# Side-chain chemistry at a nanobody interface with a Bacteriovorax BON domain protein

A surface that mixes exposed hydrocarbon with carboxylates poses a chemical problem: a binder must cover the nonpolar groups without stripping water from charges that it cannot pair. The target here, a BON domain-containing protein from Bacteriovorax, presents such a surface across its helices and neighbouring loops. The binder is a 117-residue nanobody (VHH).

Target sequence: MSERNIVIRSNEQVRKEIYKAVGEESGIDVHVHDGIVRLTGVVDTEESLDFIESTIRELPGVDDVENELTVKIVQ

Starting nanobody: QVQLVESGGGLVQAGDSLRLSCAASGRTSSLIIMGWFRQAPGKERERVASILLKLGVTDYADSVKGRFTISRDNAKRTLYLQMNTLKPEDTAVYYCAALNTKLEMYWGQGTQVTVSS

Co-folded model of the target and the binder:
Amino acid sequence: MSERNIVIRSNEQVRKEIYKAVGEESGIDVHVHDGIVRLTGVVDTEESLDFIESTIRELPGVDDVENELTVKIVQ
Amino acid sequence: QVQLVESGGGLVQAGDSLRLSCAASGRTSSLIIMGWFRQAPGKERERVASILLKLGVTDYADSVKGRFTISRDNAKRTLYLQMNTLKPEDTAVYYCAALNTKLEMYWGQGTQVTVSS
Repeated sequence: MSERNIVIRSNEQVRKEIYKAVGEESGIDVHVHDGIVRLTGVVDTEESLDFIESTIRELPGVDDVENELTVKIVQ
Repeated sequence: QVQLVESGGGLVQAGDSLRLSCAASGRTSSLIIMGWFRQAPGKERERVASILLKLGVTDYADSVKGRFTISRDNAKRTLYLQMNTLKPEDTAVYYCAALNTKLEMYWGQGTQVTVSS
């Protein structure tokens, strides 16, 4: 049996772990359903967006990330 | 305010190893993710590796998995990239990057890595 099938985490446990990692003051809203993490919020660059998504995808209990972060328009 | 300074780049042969360092200074306690990006001539800058500082969770681009290892020394606020089995396609300027709790991105000036066949 793969270790993935042994891990039991609620949507709320995964959500709390993400907030612990990125900080609640970051302005990222986190929604979790069945190991799929949806992220919304504003970042300053597309590279920031990729940086956050790729790193969060590696957290235990995260099967996929729906990245809805948007890039801040700075003029 | 965070300042990042890379070092350790150079010219090496294919198959060689190289270790990059990134010294972080300033308000480093506010950082949540650090990592390495690279940019080859004529290409967009791409993510190479990242580490979630509080939990130690790491991520790697597919092209470097199994060859590169990201790590850090919290006592010195230094980020490392160990690059093994280097290939000519790894030739690029490598940038240290950090993201703070306000989702602001900081960049170093870059260090050149050139891999000859």

All structures, and all gains, losses and neutral effects, are computed rather than measured. Numbering is sequential along each chain and follows no antibody scheme. Each variant is made from, and compared with, the best design so far, called the template. Mutations are always in the binder.

## 1. I32Q/M105N

In the starting template, I32 of CDR1 rests against target V22. M105 of CDR3 lies against target S48 and F51 and hydrogen-bonds through its backbone to D44. The variant is a large predicted regression from the template.

No reliable bound structure emerges. Both mutations put amides in place of nonpolar side chains, probably making burial costlier, but their effects cannot be separated.

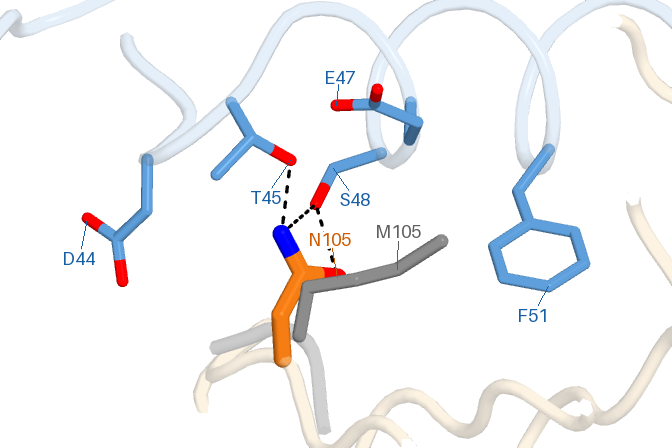
M105N beside target D44, S48 and F51, with the old side chain in gray, the new one in orange and target residues in blue. Only one of the repeated predictions is pictured each time, with dashes for its possible hydrogen bonds; the text goes by what most predictions agree on, which may be fewer bonds.

## 2. A97F/M105K

Binder A97 and M105, both in CDR3, touch target F51. A97F/M105K likely makes the nanobody a much looser binder.

The model cannot place it with confidence. Phenylalanine may overfill the space that alanine occupies, and lysine brings a charge close to an aromatic face; either could be responsible.

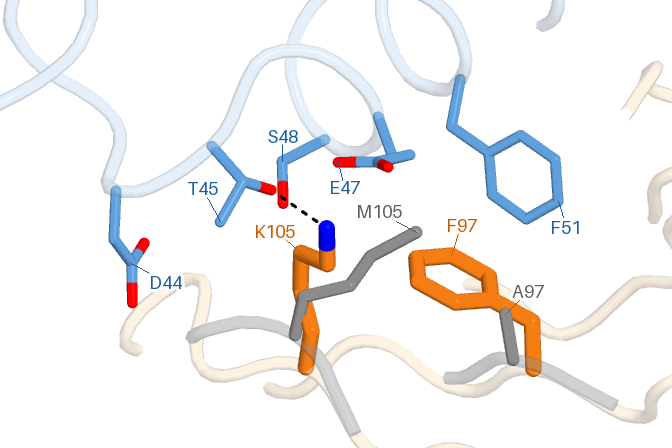
A97F/M105K with target E47, S48 and F51.

## 3. I33N/L99G

Binder I33 of CDR1 contacts target F51, I52 and T55, while L99 of CDR3 also covers F51 and I52. The binder with I33N/L99G is predicted to underperform the template by a wide margin.

Its binding mode is unresolved. Making one side chain polar and removing the other plausibly leaves this hydrophobic stretch of helix without cover.

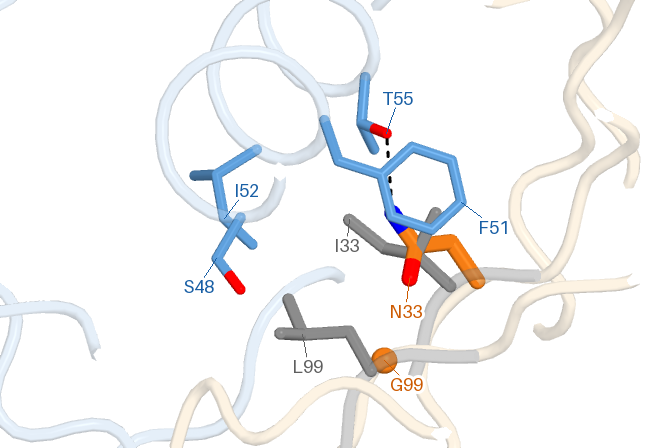
I33N/L99G with target F51, I52 and T55.

## 4. S50T/L103F

Binder S50 of CDR2 touches target F51 and hydrogen-bonds to T55. L103 of CDR3 sits against target S26, I28 and V43. The computed effect is strongly unfavorable for binding.

No dependable complex is obtained. Both replacements add rigid bulk, so crowding is a possible cause, at either position or both.

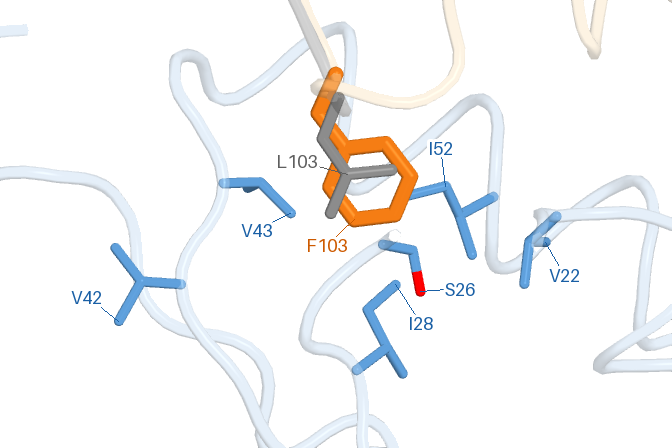
L103F with target S26, I28 and V43.

## 5. V57Y/D59Q

In CDR2, binder V57 touches target E58. D59 lies against target S54 and E58, bringing two negative charges close together. The prediction is essentially no change from the template, which is retained.

Y57 reaches target L59 and P60, and Q59 keeps the aspartate's neighbours without its charge. Binder R47, however, loses contact with target F51. The changes may offset one another, or each may matter little.

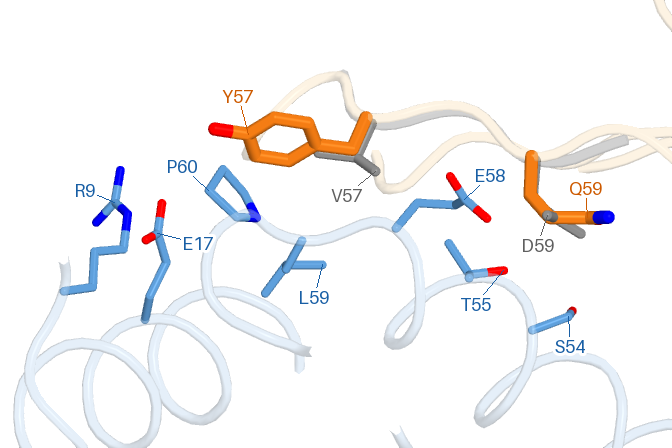
V57Y/D59Q with target S54, E58, L59 and P60.

## 6. T101S

Binder T101 of CDR3 rests against target E25. T101S likely makes the binder neither tighter nor looser, and is not carried forward.

Serine only grazes target V22, E25 and S26, while binder V57 gains contact with target L59. The threonine methyl group appears to contribute little in this template.

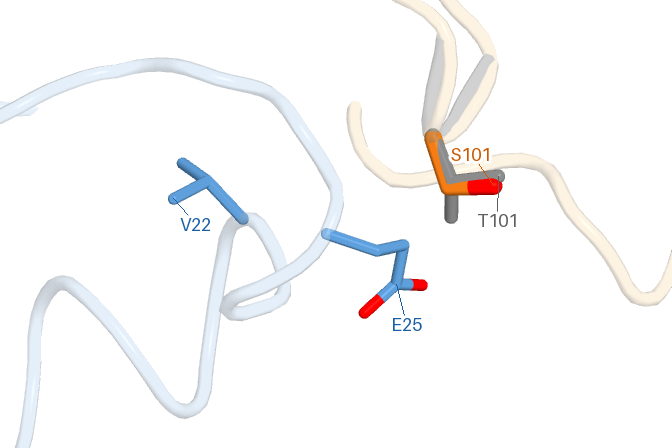
T101S with target V22 and E25.

## 7. L103G

This mutation removes the CDR3 side chain that covers target S26, I28 and V43. The binder with L103G is predicted to match the template, which stays unchanged.

G103 forms a main-chain hydrogen bond with the backbone of target D44. Glycine's flexibility may allow this bond to compensate for the lost nonpolar contact.

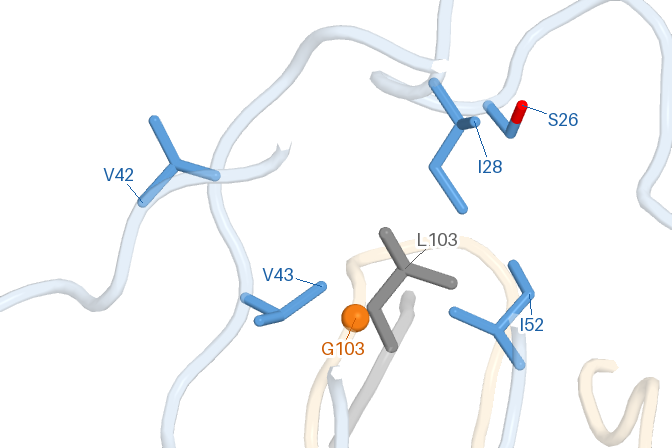
L103G with target S26, I28 and V43.

## 8. L55G

Binder L55 of CDR2 touches target A21. The computed effect of L55G is neutral for binding, and leucine is kept.

Glycine makes no persistent contact with the target, and binder M105 picks up target E47. The leucine contact therefore seems peripheral, despite being hydrophobic.

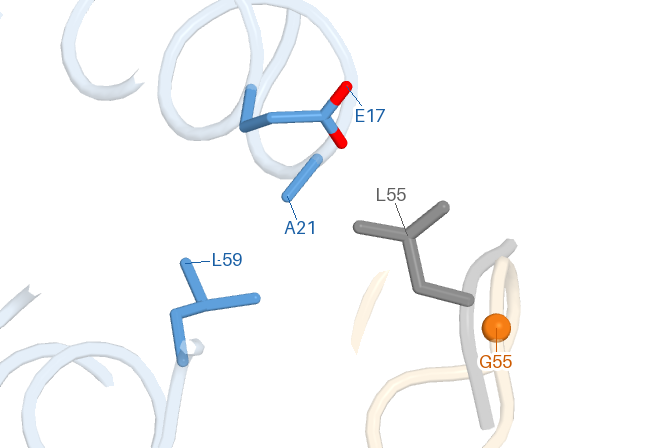
L55G with target E17, A21 and L59.

## 9. S50N

Binder S50 places a small hydroxyl side chain beside target F51 and hydrogen-bonds to T55. S50N is a predicted regression from the template.

Asparagine keeps those contacts and adds a hydrogen bond to target S54, and binder M105 gains contact with E47. However, binder R47 loses its own bond to S54, L52 leaves target L59, and the M105 backbone releases target D44. The larger amide probably competes with R47 and shifts the fit, so its extra hydrogen bond brings no net benefit.

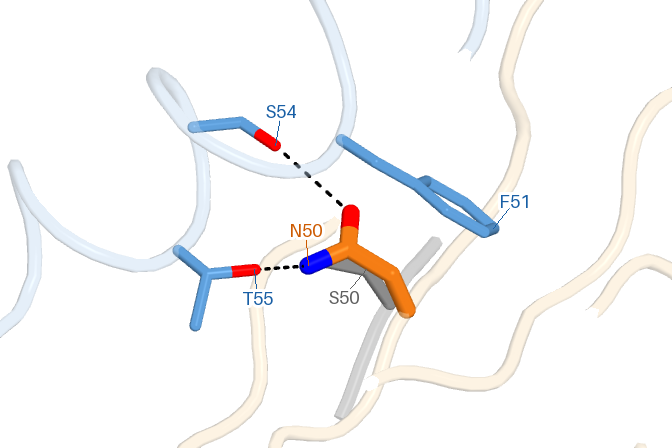
S50N with target F51, S54 and T55.

## 10. D59S/L99F

Binder D59 lies against target S54 and near the like charge of E58, while L99 covers target F51 and I52. D59S/L99F likely makes the nanobody a tighter binder, and this variant becomes the template.

S59 hydrogen-bonds to the backbone of target S54. F99 retains F51 and I52 and extends to V43 and S48. Binder V57 also gains target L59, while M105 loses S48. Relief of charge repulsion and fuller hydrophobic coverage are both plausible causes, and neither mutation is tested alone.

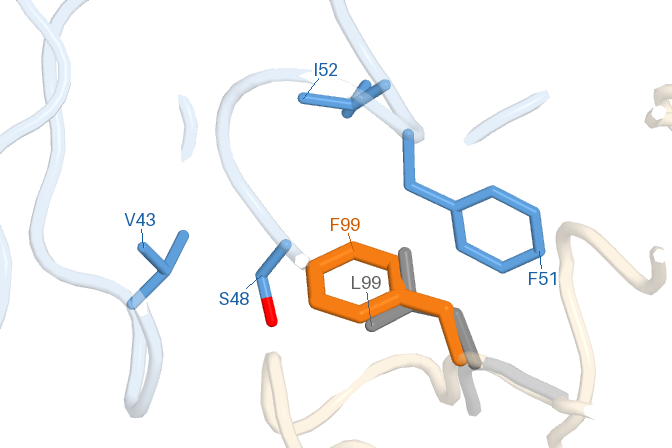
L99F with target V43, S48, F51 and I52.

## 11. L103G

In the template carrying S59 and F99, binder L103 still contacts target S26, I28 and V43. The binder with L103G is now predicted to underperform the template.

Glycine again bonds to the backbone of target D44. Binder F99 gains target I28 and I32 gains A21, while A97 loses F51. The contacts do not clearly explain the difference from variant 7, but a mutation that is neutral in one background evidently need not be neutral in another.

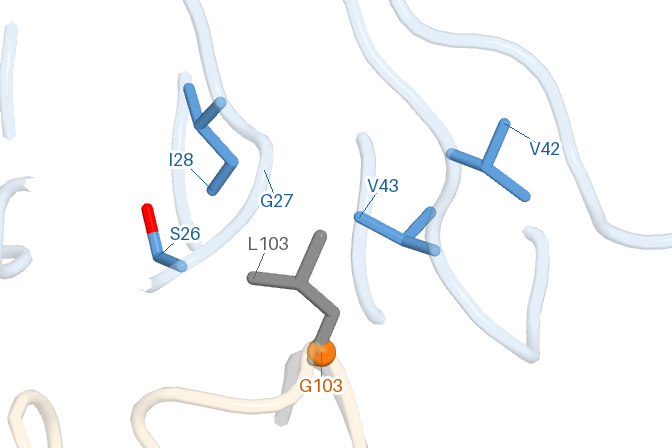
L103G with target S26, I28, V42 and V43.

## 12. I33H

Binder I33 lies against target F51 and I52 in this template. The computed effect of I33H is strongly unfavorable for binding.

The model finds no convincing bound arrangement. A flat, polar imidazole probably suits this nonpolar patch poorly. That reading also fits variant 3, which includes a polar asparagine here, and in this case the loss belongs to position 33 alone.

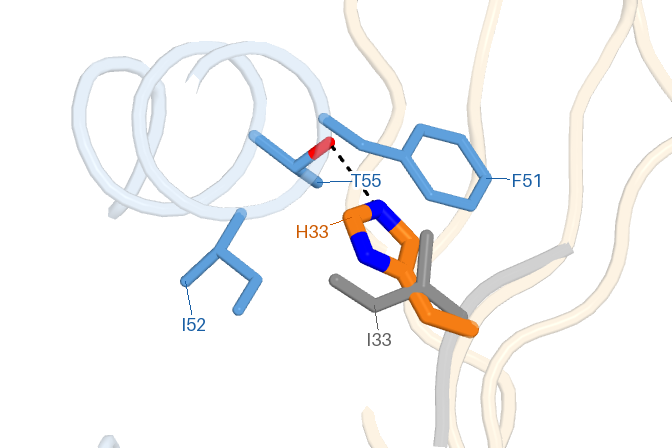
I33H with target F51, I52 and T55.

## 13. I32T/T101S

Binder I32 contacts target V22, while T101 now only brushes V22, E25 and S26. The variant is a large predicted regression from the template.

T32 trades V22 for target A21, touching it and hydrogen-bonding to its backbone. S101 remains marginal, near target V22, G23 and S26. Binder L55 loses target K20 and A21, and A97 loses F51, though M105 regains S48. The earlier neutrality of T101S casts suspicion on I32T, but that result comes from a different template.

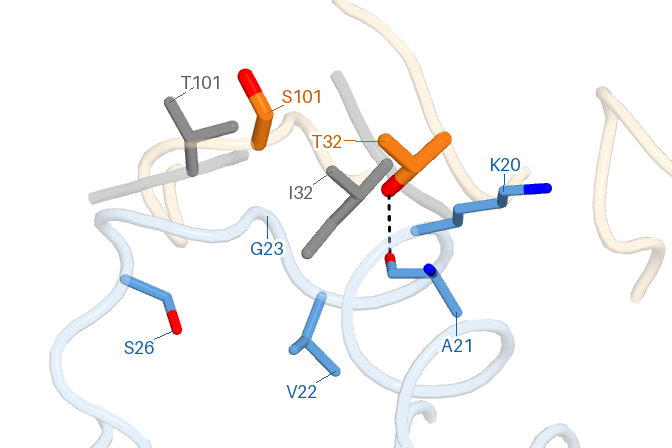
I32T/T101S with target A21, V22, G23 and S26.

## 14. L103R

Binder L103 meets target S26, I28 and V43, where the end of a helix adjoins loops. L103R likely makes the nanobody a tighter binder, and the variant becomes the template.

Arginine keeps contact with target I28 and V43, hydrogen-bonds to the backbones of S26 and V42, and pairs its own backbone with that of D44. Its aliphatic stem probably stands in for leucine while its guanidinium reaches exposed carbonyls; no salt bridge is modelled for it.

Elsewhere, binder K54 engages target A21 and the K20 backbone, and F99 reaches I28. Binder L52, L55 and A97 lose their contacts with target T55, K20 and F51, respectively.

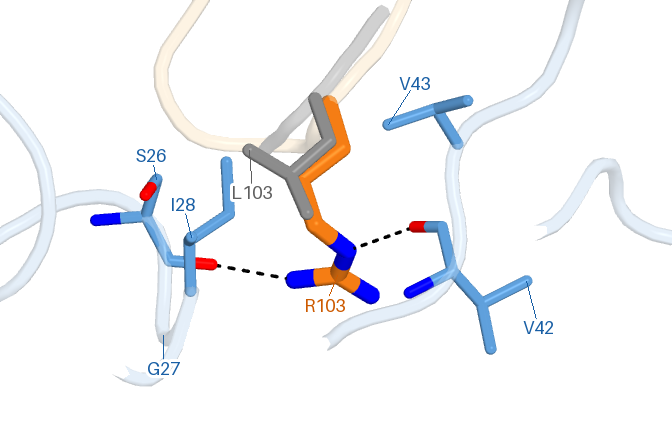
L103R with target S26, I28, V42 and V43.

## 15. I32T/G56D

In the template carrying R103, binder I32 still rests against target V22, whereas G56 of CDR2 has no lasting target contact. The binder with I32T/G56D is predicted to underperform the template severely.

T32 again turns to target A21 and its backbone, and D56 finds no stable partner. Binder K54 loses target K20 and A21, and L55 loses A21. New contacts from binder T101 to target G23 and from R103 to S26 apparently do not compensate. Any cost of G56D cannot be read from this pair.

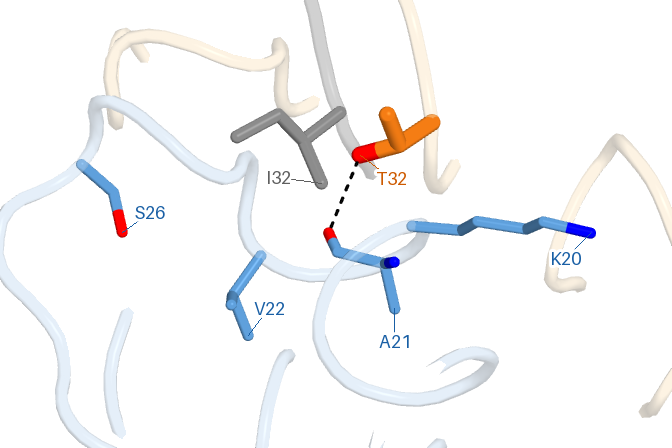
I32T with target K20, A21 and V22.

## 16. I32T

Here the only change is to the CDR1 isoleucine that covers target V22. The computed effect is strongly unfavorable for binding.

T32 once more touches target A21 and bonds to its backbone. Binder F99 reaches V22 and R103 settles against S26, but I33 loses target I52 and K54 loses K20 and A21. The hydrogen bond seems a poor exchange for nonpolar contact with V22, perhaps because it shifts the neighbouring loops. I32T alone could thus account for variants 13 and 15, and the same preference for hydrocarbon fits variant 1.

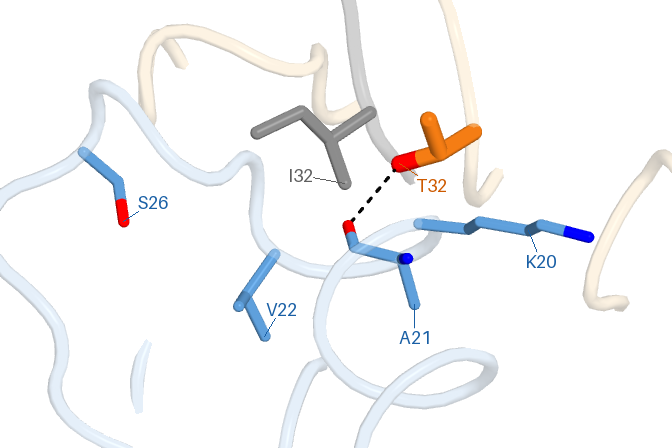
I32T on its own, with target A21, V22 and S26.

## 17. T101S/R103G

Binder T101 touches target E25. R103 lies against target I28 and V43 and bonds to the backbones of S26, V42 and D44. The variant is a large predicted regression from the template.

S101 forms a main-chain bond with target S26, but G103 only skims S26 and D44. Binder K54 and L55 lose their hold around target K20 and A21, despite added contacts from binder I32, L52 and M105. Removal of the arginine is the likelier cause, although T101S is not tested alone in this background.

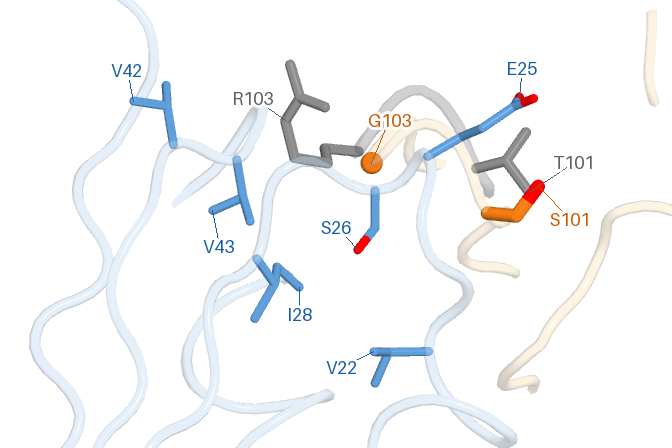
T101S/R103G with target E25, S26, I28, V42 and V43.

## The resulting design

The best design overall is variant 14, which carries D59S/L99F/L103R. It is predicted to bind far better than the starting nanobody, with a confidently modelled interface.

Final sequence: QVQLVESGGGLVQAGDSLRLSCAASGRTSSLIIMGWFRQAPGKERERVASILLKLGVTSYADSVKGRFTISRDNAKRTLYLQMNTLKPEDTAVYYCAAFNTKREMYWGQGTQVTVSS

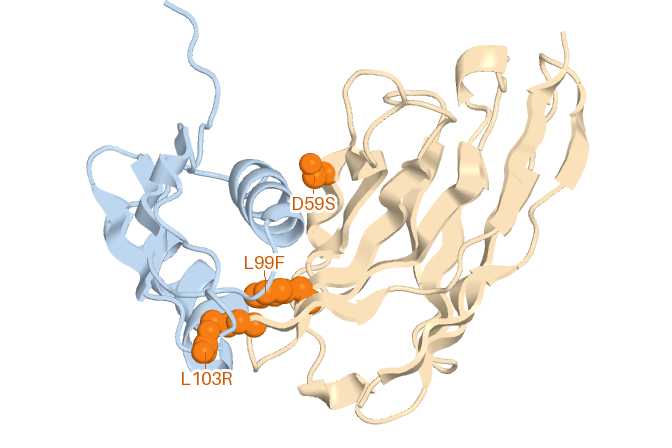
The final complex, with the target in pale blue, the binder in pale orange and the side chains that differ from the start as orange spheres.

## What this target wants from a binder

The predictions favor hydrophobic cover of target V22, F51 and I52. Isoleucine at binder positions 32 and 33 has the clearest support, since a single polar replacement at either is very costly. Phenylalanine at 99 extends the cover to target I28 and V43, although it shares credit with a small, uncharged serine at 59, near target E58. A97 and M105 are prudent to retain, but are changed only alongside other mutations.

Around this core, the predictions favor polar groups that fit without displacing their neighbours. Position 103 does best with arginine, which combines a nonpolar stem with hydrogen bonds to the target backbone. Position 50 prefers a compact serine, bonded to target T55. Framework R45 and R47 form salt bridges with target E47 and D50, F37 and W107 lie against E47, and K54 pairs with E25 in the final model, though none of these is tested by mutation.

Positions 55, 57 and 101 appear more tolerant, at least in the starting background. The predictions argue against polar residues at 32 or 33, extra bulk at 50, glycine at 103 once S59 and F99 are present, and any new hydrogen bond gained at the expense of the hydrophobic core.